User: The target is thymidylate synthase from Aquimarina.

Target sequence: MEHFSNEFCQIDLYDQYAILTINENVEFSLGRASILRDKLKKHYESKSFIMISHRKFEHKVSPEIYKQGVLDNMKGLAIVSSSDKERDKAILEQPLYGKSFAFFSTLEEAKAWAKSFF

Starting minibinder: MKEVLVNSDFSFEEAKEFVRQFGENFFKTKDIIIEDEKISDDLYDFIVIYYPDGKPAEKILLRFIKDQ

Model: All structures and binding outcomes here are computer predictions, not measurements.

User: What does L5F do in the binder's first strand?

Model: It is predicted to leave binding about the same. Neither the leucine nor the phenylalanine version can be placed reliably on the target, so there are no contacts to compare. The starting design remains the template, the best design so far, on which each variant is built.

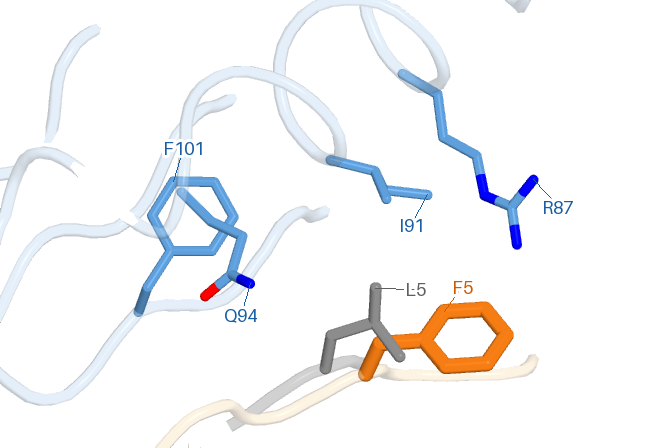
L5F is shown near target R87, I91, Q94 and F101, with the old side chain gray, the new one orange and target residues blue. These views use one predicted model apiece and draw its polar contacts as dashes; a bond that most other predictions lack is treated as absent in the text.

User: What about K28L, in a loop?

Model: No real change in affinity is expected. Trading a positive charge for a hydrophobic side chain leaves the binder's placement uncertain, and the template keeps K28.

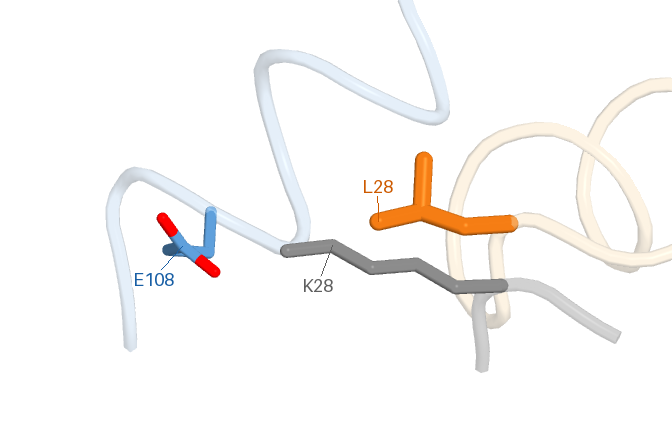
K28L is shown with target E108.

User: And F26G, in the first helix?

Model: This mutation is predicted to weaken binding, so F26 stays. Neither complex is modelled well enough to say why, though glycine removes a large hydrophobic side chain and tends to destabilize helices.

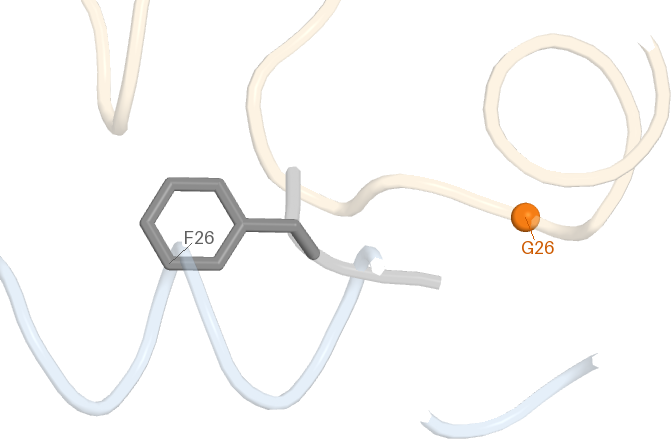
F26G is shown with the old binder laid onto the new pose and no target residue close enough to draw.

User: How does the loop mutation D67N fare?

Model: It is predicted to boost binding, and this variant becomes the template. The binder now takes a well-defined position, with N67 hydrogen-bonding to the backbone of target G98. Asparagine resembles aspartate in size but is neutral and can donate hydrogen bonds, which may suit this target loop better.

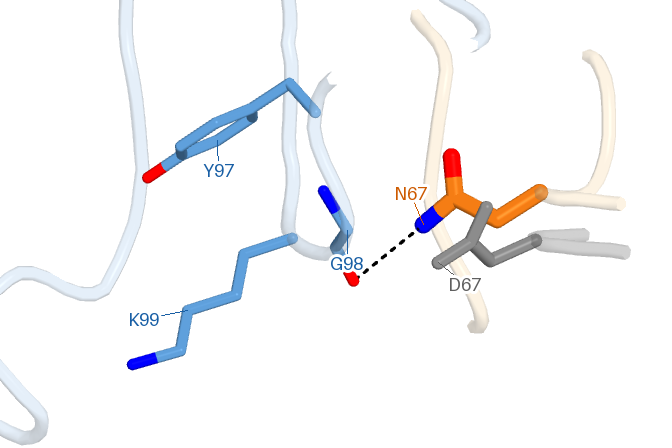
D67N is shown beside target Y97, G98 and K99.

User: What happens with K2H, in the first strand?

Model: The predicted effect is neutral. Binder K2 lies against target E109 and forms a salt bridge with it. Histidine keeps the packing and offers a hydrogen bond instead, apparently a fair exchange. The template retains K2.

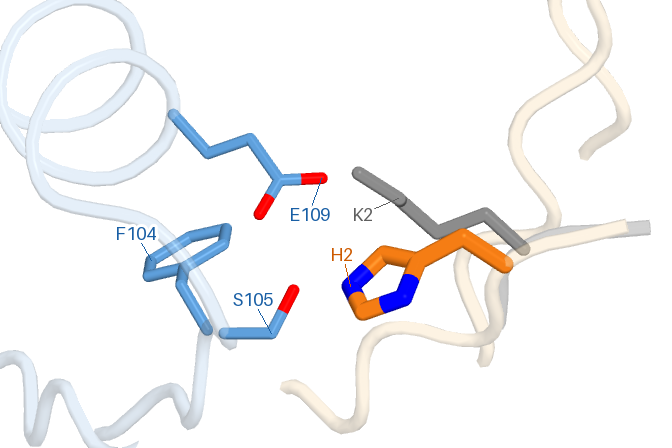
K2H is shown with target F104, S105 and E109.

User: And F18D, in the first helix?

Model: That is expected to reduce affinity. Binder F18 nestles against W113, S116 and F117 on a target helix, whereas the aspartate variant has no reliable placement. A small, charged side chain is probably a poor partner for this largely aromatic patch, and F18 is kept.

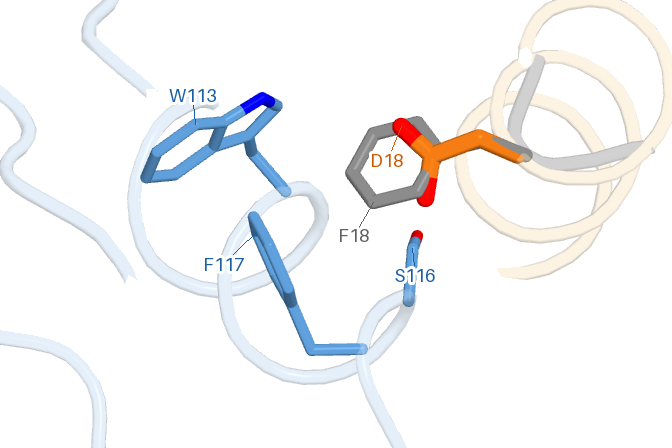
F18D is shown near target W113, S116 and F117, with the variant laid onto the earlier design's pose.

User: Back at position 26, what does F26L do?

Model: It is predicted to strengthen binding and is carried forward. Leucine touches the same target residues as phenylalanine, E108, E109 and A112, while binder F22 gains contact with target F104. A smaller hydrophobic group may let the helices settle together, whereas glycine, tried on an earlier template, may remove too much.

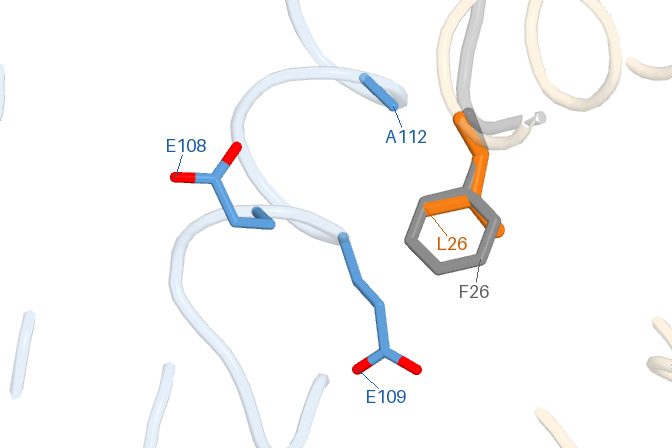
F26L is shown against target E108, E109 and A112.

User: What about V4I, in the first strand?

Model: Predicted binding is essentially unchanged. Both side chains rest on target F104, and although binder F22 loses its own contact with that ring, there is no evident net cost. The template keeps V4.

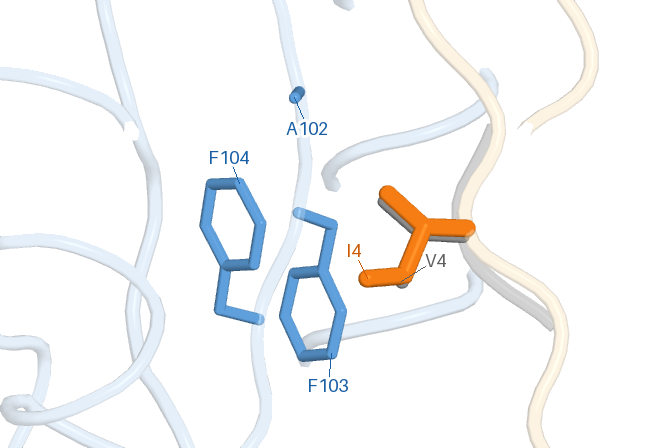
V4I is shown with target A102, F103 and F104.

User: What if N7D, F18V and F22L are combined?

Model: Together they are predicted to diminish binding sharply, and none is kept. In the template, binder N7 packs against and hydrogen-bonds to target Q94, while its backbone pairs with that of target F101. Binder F18 covers target W113, S116 and F117, and binder F22 touches target F104, A112 and W113, with its backbone bonding to S116.

The variant can no longer be placed with confidence. Shrinking two aromatic side chains plausibly hollows out the hydrophobic interface, but the new charge at position 7 could also contribute, so no single mutation can be blamed.

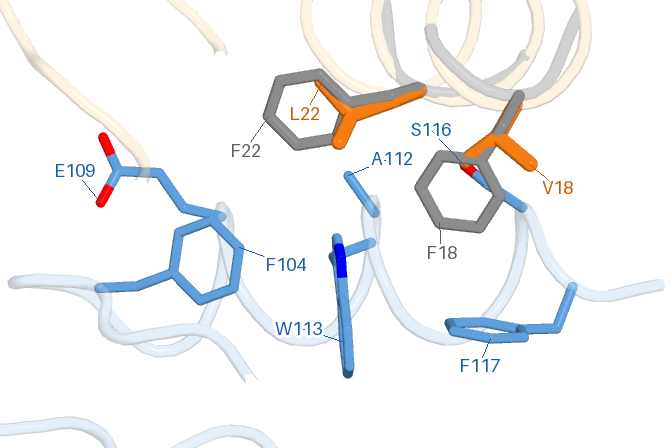
F22L and F18V are shown near target F104, A112, W113 and F117, with the variant laid onto the earlier design's pose.

User: How does Q21R, in the first helix, compare?

Model: It is expected to enhance affinity, giving a new template. Glutamine only leans against target S116, while arginine keeps that contact and adds a hydrogen bond to the S116 backbone. Its longer reach probably brings a donor within range of the carbonyl.

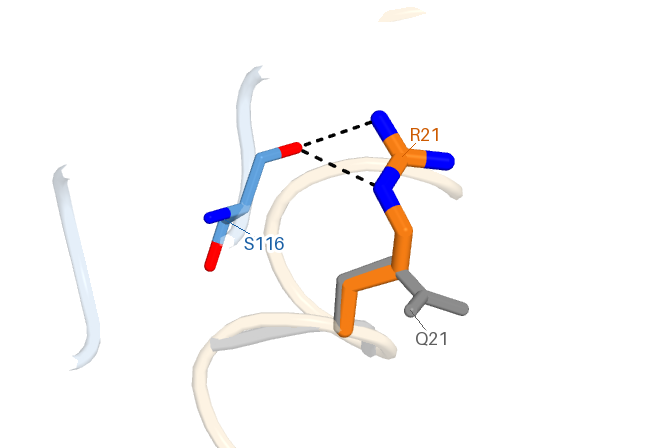
Q21R is shown with target S116.

User: And N25I, one helical turn along?

Model: Affinity is expected to stay about level. Binder N25 touches target A112 and hydrogen-bonds to S116. Isoleucine gives up that bond but contacts target K115 as well as A112, so extra packing may offset the loss. N25 stays.

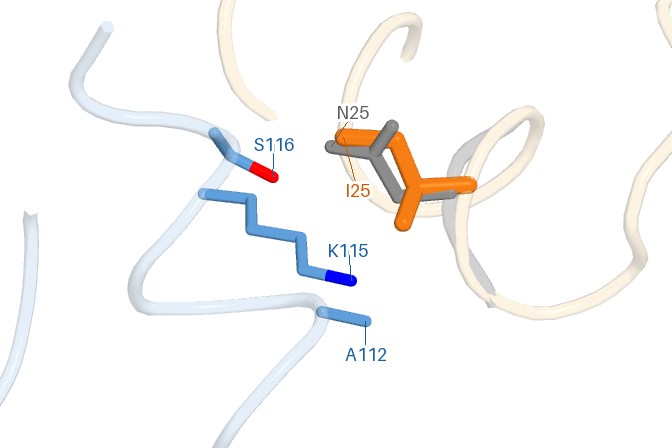
N25I is shown beside target A112, K115 and S116.

User: What does V4L do?

Model: The predicted effect is strongly negative, and the template is unchanged. Leucine still meets target F104, but binder S8 loses contact with target S100, and binder F22 with F104. The F22 contact also disappears with the harmless V4I, so it cannot explain the drop alone. Valine and isoleucine branch at the beta carbon and favor strands, while leucine branches farther out and may shift how this strand sits.

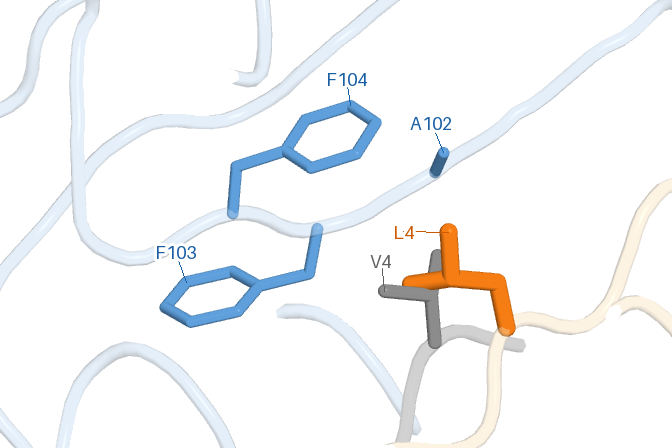
V4L is shown with target A102, F103 and F104.

User: And V4M at the same position?

Model: It is expected to hurt binding, though less than leucine. Methionine keeps the contact with target F104 and also reaches E109, but binder F22 leaves F104 and binder N67 loses its bond to target G98. This again suggests a preference for beta branching, and V4 remains.

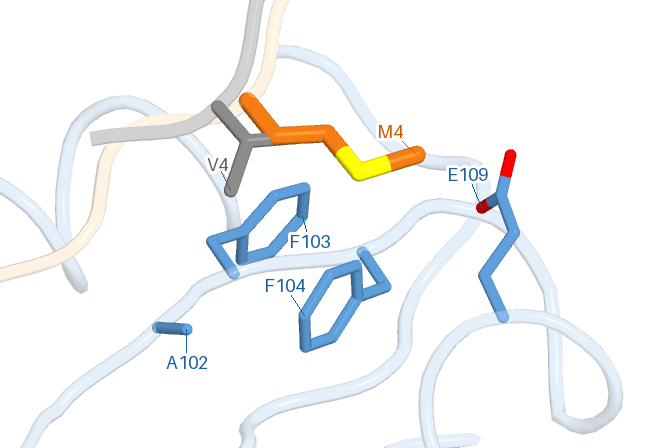
V4M is shown among target A102, F103, F104 and E109.

User: What happens with K2Y?

Model: Binding is predicted to weaken, so K2 is retained. In this template, the lysine hydrogen-bonds to target S105 besides its salt bridge with E109. Tyrosine packs against and hydrogen-bonds to both, but the salt bridge goes, and binder F10 loses contact with target F117. Since histidine is tolerated without that bridge, tyrosine's bulk may be the larger problem.

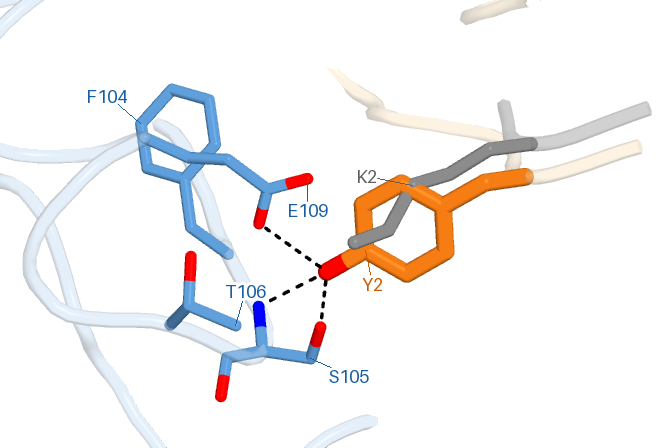
K2Y is shown with target F104, S105, T106 and E109.

User: What about L5Q, in the first strand?

Model: The predicted effect is positive, and Q5 joins the template. Leucine only grazes target Q94, F101, A102 and F103, and glutamine just brushes the last three, so the contacts do not explain the gain. A polar residue may suit this lightly engaged position, where phenylalanine makes no difference to the starting design.

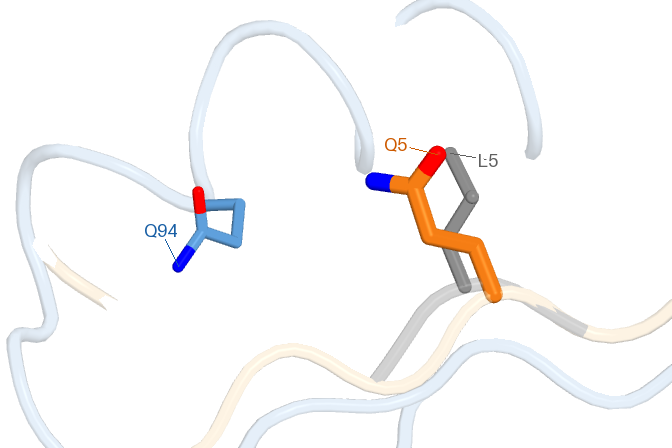
L5Q is shown near target Q94.

User: How do V4I, V6Q and N7Y fare together in that strand?

Model: The combination is predicted to boost binding and becomes the template. Binder I4 rests on target F104 as valine does. Where binder V6 scarcely reaches the target, Q6 packs against A102 and hydrogen-bonds to W113. Binder Y7 preserves the contact with target Q94 and the backbone pairing with F101, and adds packing on F101. Meanwhile, binder F22 loses target F104, and binder N67 loses its bond to target G98.

The new contacts at positions 6 and 7 plausibly outweigh those losses, since V4I alone is neutral on an earlier template, but neither V6Q nor N7Y is tested separately.

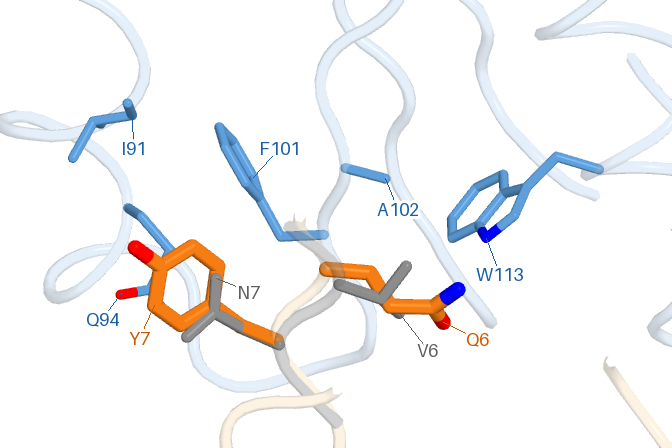
N7Y and V6Q are shown with target I91, Q94, F101, A102 and W113.

User: Which design is best overall?

Model: It is that last variant, which carries V4I, L5Q, V6Q, N7Y, Q21R, F26L and D67N. It is predicted to bind far better than the start, with a confidently modelled interface.

Final sequence: MKEIQQYSDFSFEEAKEFVRRFGENLFKTKDIIIEDEKISDDLYDFIVIYYPDGKPAEKILLRFIKNQ

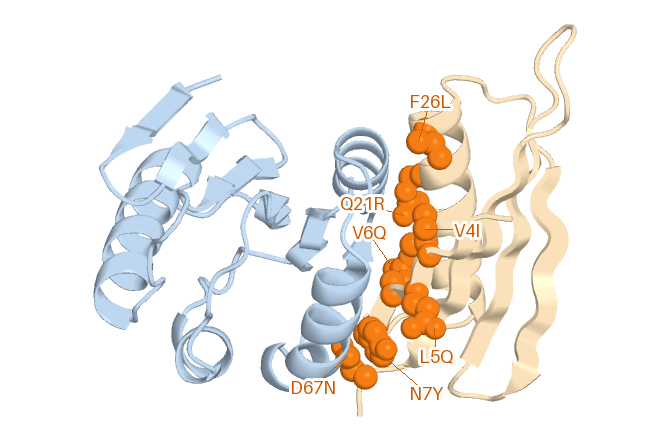
The whole final complex is shown with the target pale blue, the binder pale orange and side chains that differ from the start as orange spheres.

User: What does this target want from a binder?

Model: The predictions favor a strand running along target S100 to F104 and a helix covering target E108 to F117. On the binder strand, they favor lysine or histidine at position 2 facing target E109, and valine or isoleucine at 4 against target F104. Glutamine suits position 5, and Q6 and Y7 together offer a hydrogen bond to target W113 and packing on F101. Binder S8 and F10 extend the contact to target S100 and F117, respectively.

On the binder helix, the favored set is aromatic F18 and F22 around target W113, arginine at 21 reaching the backbone of target S116, and leucine at 26 beside target A112. Position 25 accepts asparagine or isoleucine. At loop position 67, neutral asparagine is preferred to aspartate, and in the final complex it hydrogen-bonds to target Q94 and the K99 backbone.

The predictions disfavor aspartate at binder position 18, glycine at 26, tyrosine at 2, leucine or methionine at 4, and shrinking both F18 and F22 alongside N7D.